The target is a response regulator receiver protein from Caballeronia, or possibly one domain of it: MGNEHRNARAAVWTSRRVTRGTSKIRVLVVDDNVSAAQALATYLSLEGMECEAAFGGHAAVSVATEFRPHVILMDISMPDCDGYQAALALRGDARTKEVAIVAFTAFDEAELRQHVVDHEFDAYCQKGQAPSRLATLVTLFAH

The starting design is a minibinder of 63 residues: MPRRRRANREEAYRLYRRFRRRSSNERALRVIERLIEKIERDPDDEELIQFAISLLRELLRRQ

The two are predicted to dock like this:
């Protein structure tokens, strides 16, 4: 019961898949907490991914157009430009509209779903779980 | 609540000491040491402390 409760803190919402061929998976980590974003990016690099960090929603949009990530790990609660606004902006730009976006947040899934209406996010992963769960979600979306 | 943060920080340090004693993975050790240094510079960063605990638990499980 307790383990299943924690396992239910991640979910796949769409069937989106991003083609990477033989390249490394490119992951953009977005979090206004600079130390946390950098730490997660470093961990994912140890797992064989190519990672960049952006430290807010506006930065996420800017970095994504240059870095061309396969998957974005998006914090929601950010000042000035939150993760909902950033995701909408990414979906509205032809260069980034097909990127897989994983909501990576302290919110529970029910709270997050109340603020999204369509395919802004492809998956949800609550913060505080084993980092390998997030890595598994990333690998699922980028094949 | 300072008491909750202090307890979490102490847990991260305990896990770090155990991982350092047991591990031969020098790349993972460097990542964890950088995390611990960041926590020491900003001991109120709950998000970073929780990430460190989660990562250390996973690395210890892999051993």
């Amino acid at each position: 019961m307790g383990n299943e409760h924690r396992n239910a803190r991640a979910a796949v919402w769409t069937s989106r898949r991003v083609t990477r061929g033989t390249s490394k998976i490119r992951v953009l980590v977005v979090d206004d907490n600079v130390s946390a974003a950098q730490a997660l990016a470093t961990y994912l690099s140890l797992e064989g991914m190519e990672c960049e960090a952006a430290f807010g929603g506006h930065a996420a949009v800017s970095v994504a157009t240059e870095f061309r990530p396969h998957v974005i790990l998006m914090d929601i609660s950010m000042p000035d430009c939150d993760g909902y606004q950033a995701a909408l902006a990414l979906r509205g730009d032809a260069r980034t509209k097909e990127v897989a976006i994983v909501a990576f947040t302290a919110f529970d899934e029910a709270e997050l779903r109340q603020h999204v209406v369509d395919h802004e996010f492809d998956a949800y992963c609550q913060k505080g779980q084993a980092p390998s769960r997030l890595a598994t979600l990333v690998t699922l979306f980028a094949h | 609540m300072p008491r909750r943060r202090r307890a979490n920080r102490e847990e991260a340090y305990r896990l770090y000491r155990r991982f350092r004693r047991r591990s031969s993975n020098e790349r993972a050790l460097r990542v964890i040491e950088r995390l611990i240094e960041k926590i020491e510079r900003d001991p109120d960063d709950e998000e970073l402390i929780q990430f460190a605990i989660s990562l250390l638990r996973e690395l210890l499980r892999r051993q």

The site combines two stretches of the target, Asp31 to Glu47 and Lys127 to Ser132. The binder's second helix lies against target Ala39, Thr42 and Leu46, while its third places Phe51 and Leu55 on a largely hydrophobic patch formed by target Ala39, Leu40, Tyr43 and Pro131. Polar contacts surround this patch, including those to target Asn33, Lys127 and Ser132. All structures and effects on binding described here are computed, and none has been measured.

The first variant changes binder lysine 38 to methionine and glutamate 47 to alanine. Lys38, in the second helix, touches target Ser35 and hydrogen bonds to Gln38. Glu47, in the third, contacts target Asn33 and Ala36 and forms a salt bridge with Lys127. The pair ranks far lower than the starting design. Met38 rests against target Ser35 and Gln38, but Ala47 keeps no lasting contact. Losing the polar network around position 47 is a likely cause, although the two effects cannot be separated.

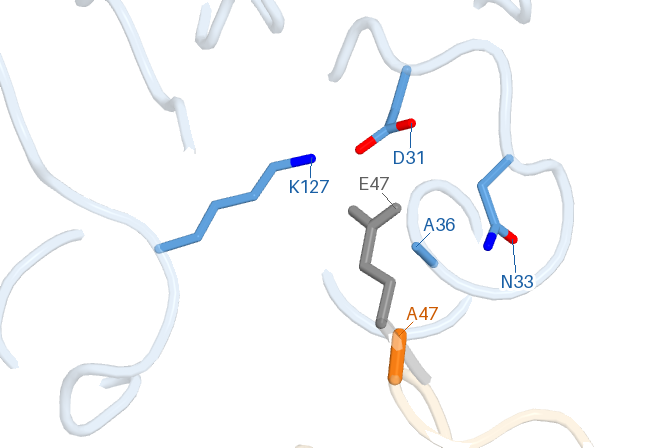
Glutamate 47 to alanine, with the old side chain in gray, the new in orange, and target Asp31, Asn33, Ala36 and Lys127 in blue. These views use one predicted model apiece and draw its polar contacts as dashes; the description keeps to bonds found in a majority of the models.

Changing aspartate 45 to asparagine alters a binder loop residue that hydrogen bonds to target Asn33. The substitution is expected to help, and the variant becomes the working design. Asn45 keeps the bond, and binder Phe51 gains contact with target Tyr43. The amide may suit this position because it preserves the side chain's reach while removing a negative charge in the region of binder Glu47 and target Asp31.

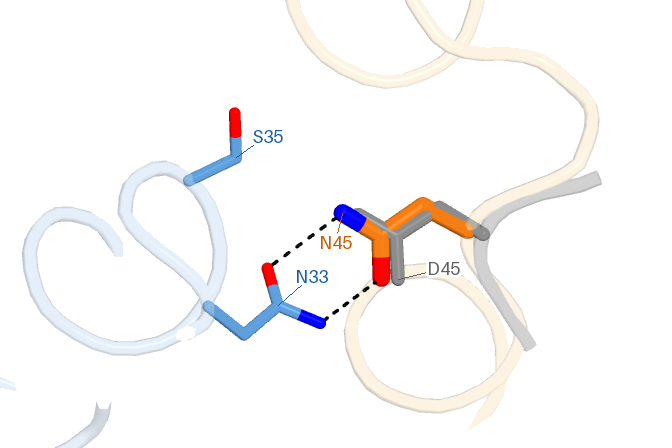
Aspartate 45 to asparagine, beside target Asn33 and Ser35.

In the binder's third helix, serine 54 to tyrosine is paired with glutamate 58 to leucine. Ser54 hydrogen bonds to the backbone of target Gly128, while Glu58 touches target Pro131 and bonds to both the backbone and side chain of Ser132. This variant ranks far below the working design. It cannot be placed reliably on the target, so its contacts are unknown. Leucine's inability to replace the hydrogen bonds, tyrosine's bulk, or both could be responsible.

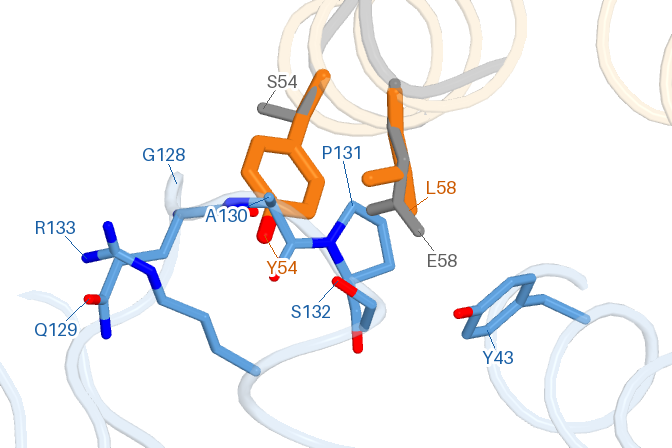
Serine 54 to tyrosine and glutamate 58 to leucine, superimposed on the earlier design's pose, with target Tyr43 and Gly128 through Arg133.

The substitution of glutamate 47 to glutamine neutralizes a binder residue that bonds to target Asn33 and pairs with Lys127, but also lies near the acidic Asp31 and Asp75. It is expected to hurt and is not kept. Gln47 hydrogen bonds to target Asp31 and Lys127, giving up the salt bridge and the bond to Asn33. In this background, those losses seem to outweigh any relief from charge repulsion.

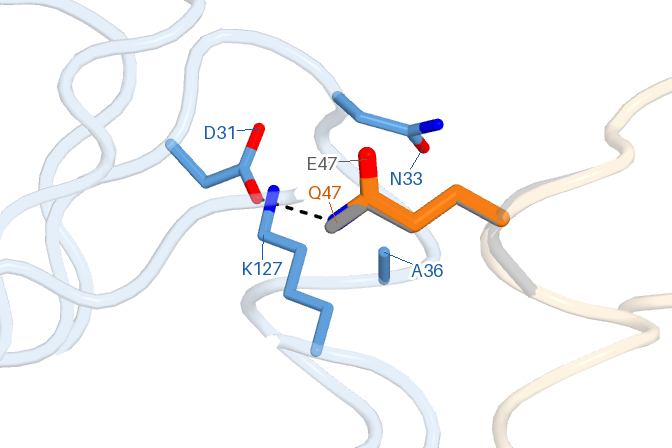
Glutamate 47 to glutamine, among target Asp31, Asn33, Ala36 and Lys127.

The next variant combines arginine 27 to serine with glutamate 58 to histidine. Binder Arg27 lies against target Leu46, and Glu58 supplies the bonds to target Ser132. The result ranks much lower. Ser27 only grazes Leu46, and His58 makes marginal contact with target Tyr43 and Ser132. The binder appears to loosen at two places, and either could account for the decline.

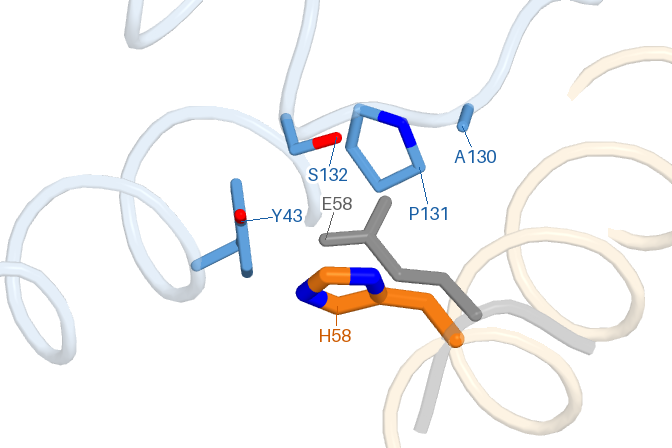
Glutamate 58 to histidine, near target Tyr43, Pro131 and Ser132.

Valine 31 to leucine is then tried with glutamate 58 to isoleucine, affecting the binder's contacts with target Thr42 and Leu46 and with Pro131 and Ser132, respectively. Together they are expected to hurt greatly. No dependable arrangement of the complex emerges. Three unfavorable variants now share the removal of Glu58, which suggests that its hydrogen bonds matter, but each also carries a second substitution.

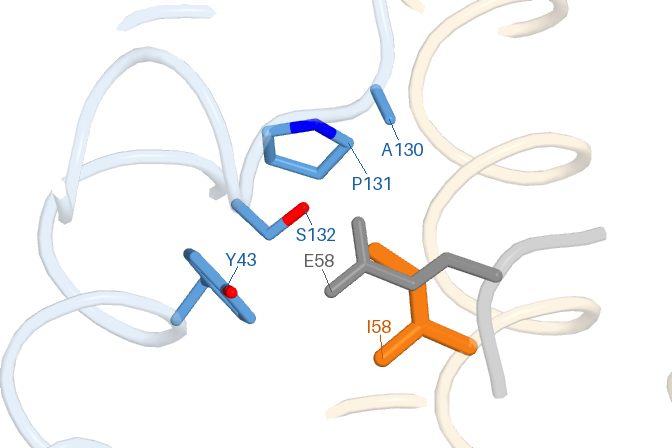
Glutamate 58 to isoleucine, with target Tyr43, Pro131 and Ser132.

Binder lysine 38 to leucine replaces a side chain whose contact in the working design is a hydrogen bond to target Gln38. The variant ranks higher and is carried forward. Leu38 packs against target Gln38 and Ala39, and three other contacts appear: binder Arg34 with target Thr42, Leu35 with Ala39, and a hydrogen bond from Asp42 to Ser35. A compact hydrophobic residue probably lets the second helix settle more closely against the target.

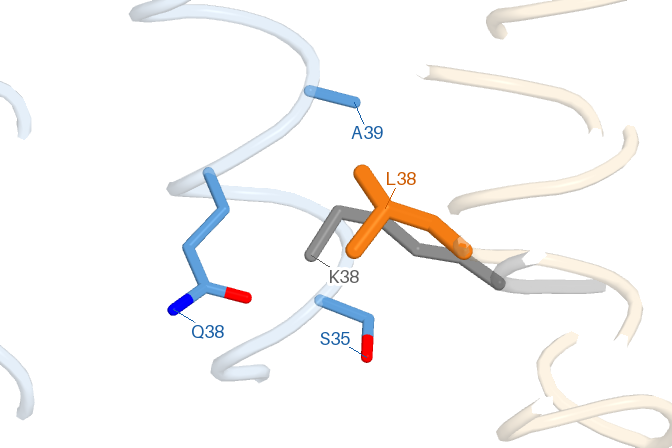
Lysine 38 to leucine, facing target Ser35, Gln38 and Ala39.

Asparagine 25 to tyrosine changes a binder loop residue with no persistent target contact. This variant ranks far lower. Tyr25 does not engage the target either, so the contacts offer no explanation. Asparagine tolerates turn conformations that most residues disfavor, and an effect on the binder's own fold is possible.

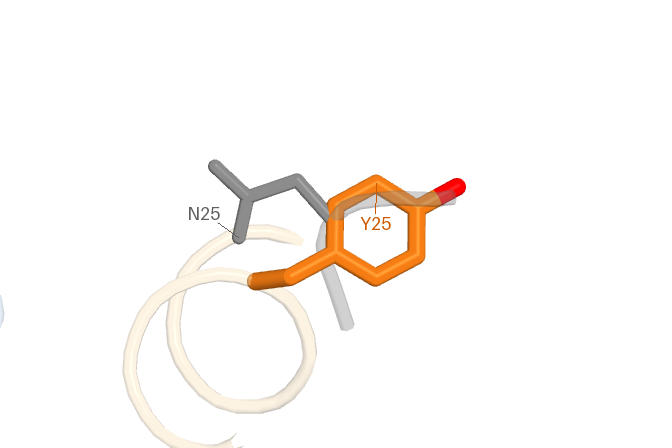
Asparagine 25 to tyrosine, with no target residue near enough to show.

Glutamate 47 to glutamine returns, now in a binder containing Leu38. Here too Glu47 bonds to target Asn33, pairs with Lys127 and sits near Asp31. The ranking is essentially unchanged, and glutamate stays. This time Gln47 hydrogen bonds to Asn33 as well as Asp31 and Lys127. Keeping the Asn33 bond may explain the difference from the earlier attempt, implying that a full set of neutral bonds can stand in for the salt bridge.

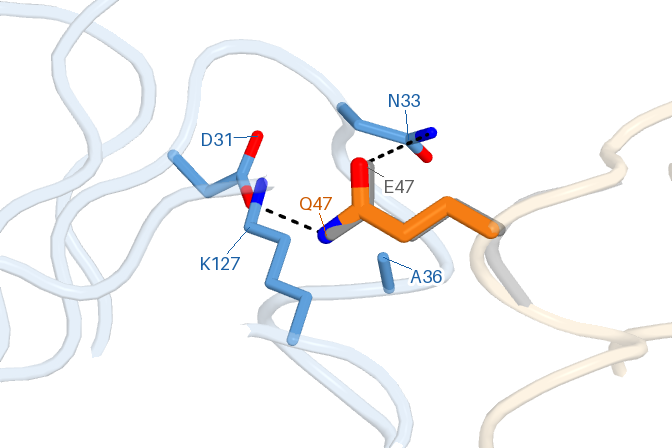
Glutamate 47 to glutamine, shown with target Asp31, Asn33, Ala36 and Lys127.

Another variant of the third helix changes leucine 55 to isoleucine and arginine 61 to aspartate. Leu55 rests on target Tyr43 and Pro131, whereas Arg61 has no regular partner on the target. The pair ranks about level with the working design and is not adopted. Ile55 keeps both contacts. Binder Phe51 loses target Tyr43, while gains elsewhere include a bond from binder Arg62 to that tyrosine, so the shifts may offset one another.

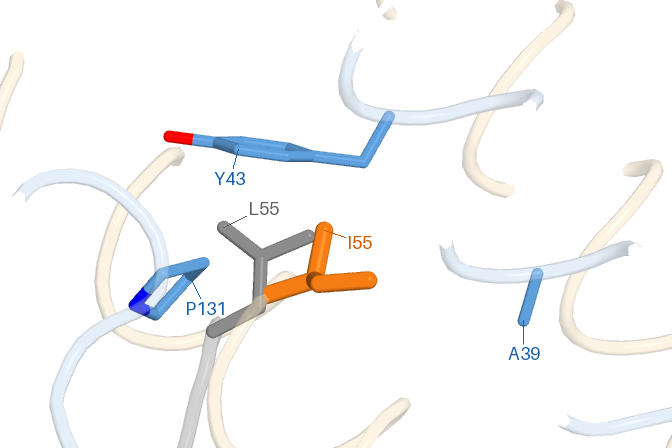
Leucine 55 to isoleucine, beside target Ala39, Tyr43 and Pro131.

Aspartate 42 to asparagine removes the charge from a binder loop residue that hydrogen bonds to target Ser35. The substitution is expected to hurt severely. Asn42 still bonds to Ser35, leaving the result unexplained by the contacts. The carboxylate may be the stronger acceptor or may stabilize the loop. In either case, the exchange favored at position 45 does not transfer to this nearby position.

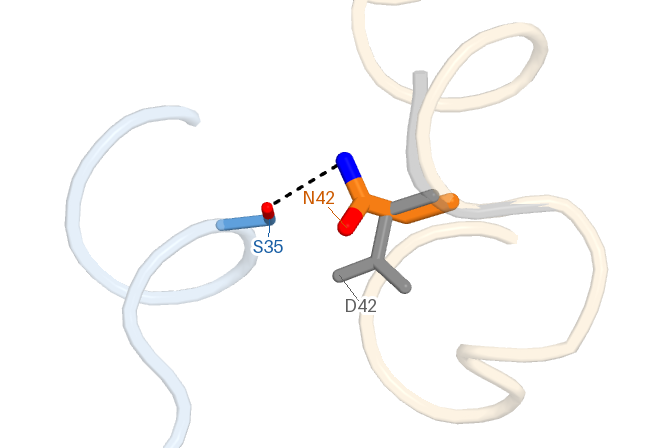
Aspartate 42 to asparagine, next to target Ser35.

Leucine 35 to isoleucine comes together with serine 54 to leucine. Binder Leu35 touches target Ala39, and Ser54 bonds to the backbone of target Gly128. The combination ranks higher, and both substitutions enter the working design. Ile35 stays on Ala39, while Leu54 trades the hydrogen bond for packing against target Gly128 and Gln129. Covering more of this target loop is a plausible benefit, though neither substitution is tested alone.

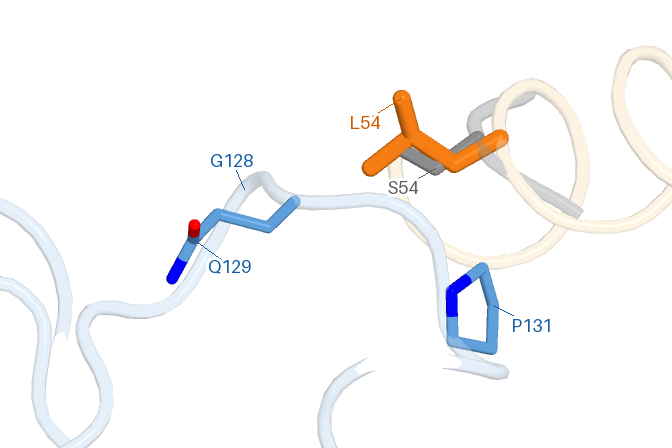
Serine 54 to leucine, with target Gly128, Gln129 and Pro131.

In the binder's first helix, tyrosine 13 to arginine replaces a residue that does not consistently touch the target. It is expected neither to help nor to hurt, and is left out. Arg13 also stays clear of the interface. A new hydrogen bond from binder Arg27 to the backbone of target Ser45 brings no evident advantage.

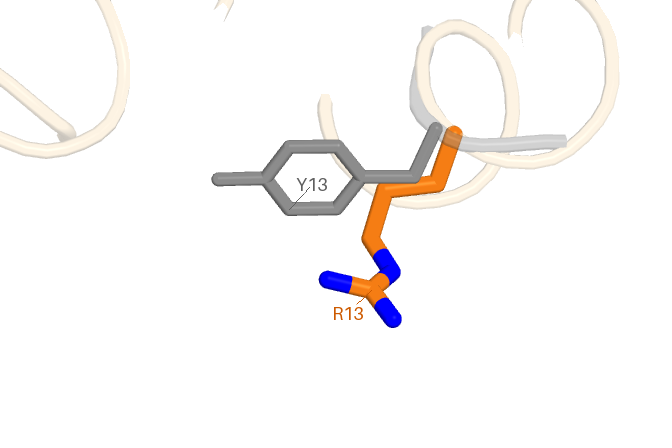
Tyrosine 13 to arginine, with no target residue within drawing range.

Glutamate 26 to arginine reverses a charge in the binder's second helix, at a position lacking stable target contacts. The variant ranks about the same, so Glu26 remains. Arg26 finds no partner on the target, which probably explains why the sign of the charge matters little.

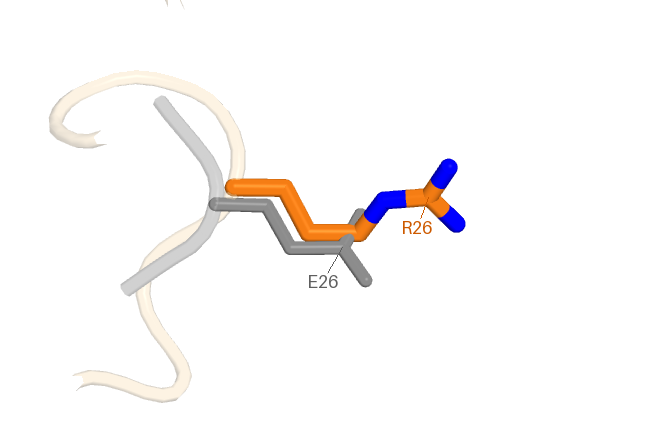
Glutamate 26 to arginine, with no target residue close enough to appear.

Tyrosine 16 to phenylalanine and isoleucine 39 to valine trim side chains in the binder's first and second helices, neither in sustained contact with the target. The ranking hardly moves, and the pair is not retained. Both new residues remain outside the interface, and the binder apparently tolerates losing a hydroxyl and a methyl group there.

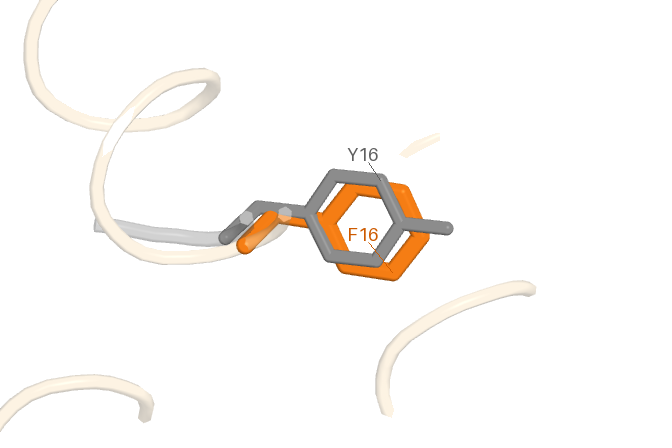
Tyrosine 16 to phenylalanine, with no target residue nearby to draw.

Binder phenylalanine 51 to alanine removes a ring that lies against target Ala39, Leu40, Tyr43 and Pro131. This ranks lower than the working design. Ala51 holds none of those contacts, and binder Ile35 also loses target Ala39. Binder Leu55 picks up contact with Ala39, but such rearrangements probably cannot fill the space the ring leaves.

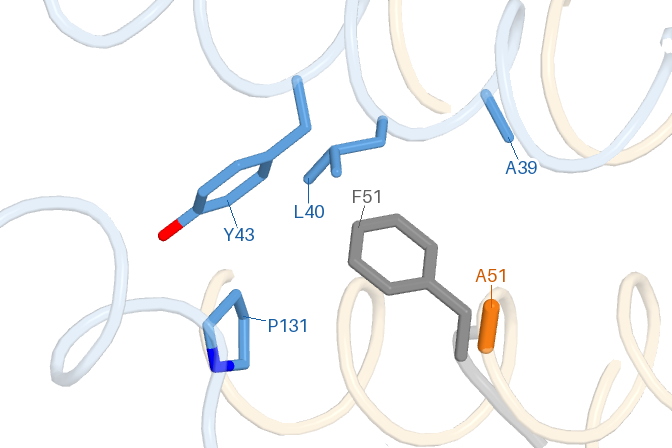
Phenylalanine 51 to alanine, over target Ala39, Leu40, Tyr43 and Pro131.

Asparagine 45 to glutamine adds one methylene to the binder side chain that bonds to target Asn33. It is expected to hurt by a wide margin. Gln45 keeps that bond, and binder Ala28 gains contact with target Leu46, but binder Asp42 loses target Ser35 and binder Glu47 loses its own bond to Asn33. The longer side chain seems to preserve its interaction at the expense of its neighbors.

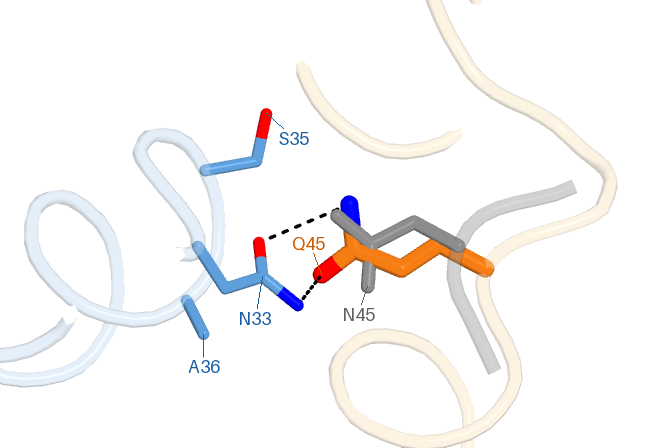
Asparagine 45 to glutamine, near target Asn33, Ser35 and Ala36.

The best design overall carries leucine 35 to isoleucine, lysine 38 to leucine, aspartate 45 to asparagine and serine 54 to leucine. It ranks far higher than the starting design, and its interface is predicted with confidence.

Its sequence is: MPRRRRANREEAYRLYRRFRRRSSNERALRVIERIIELIERDPDNEELIQFAILLLRELLRRQ

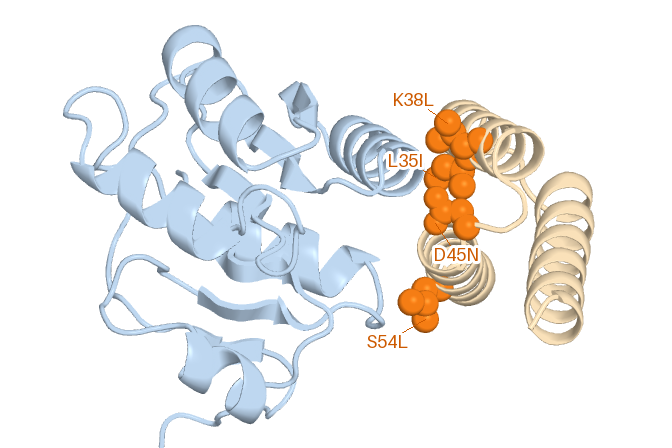
The final complex, with the target in pale blue, the binder in pale orange and the side chains that differ from the start as orange spheres.

Against this target, the predictions favor a binder with a hydrophobic center bordered by precisely placed polar groups. The center calls for a large side chain such as Phe51 on target Ala39, Leu40, Tyr43 and Pro131, supported by leucine or isoleucine at binder position 55. In the second helix, leucine is preferred to lysine at position 38, while Arg27, Val31 and Arg34 cover target Thr42 and Leu46. Binder Ile35 and Leu54, which meet target Ala39 and the Gly128 loop, are favored as a pair.

At the polar border, the predictions favor aspartate at binder position 42 for target Ser35, and the short, neutral asparagine at 45 for target Asn33. Position 47 is best served by a side chain that bonds to both target Asn33 and Lys127, which glutamate does more consistently than glutamine. Binder Glu58 appears worth keeping for target Ser132, although that evidence comes only from paired substitutions. The changes to avoid are removing the ring at 51, neutralizing 42, lengthening 45 and placing tyrosine at loop position 25, while the substitutions tried at helical positions outside the interface offer no predicted gain.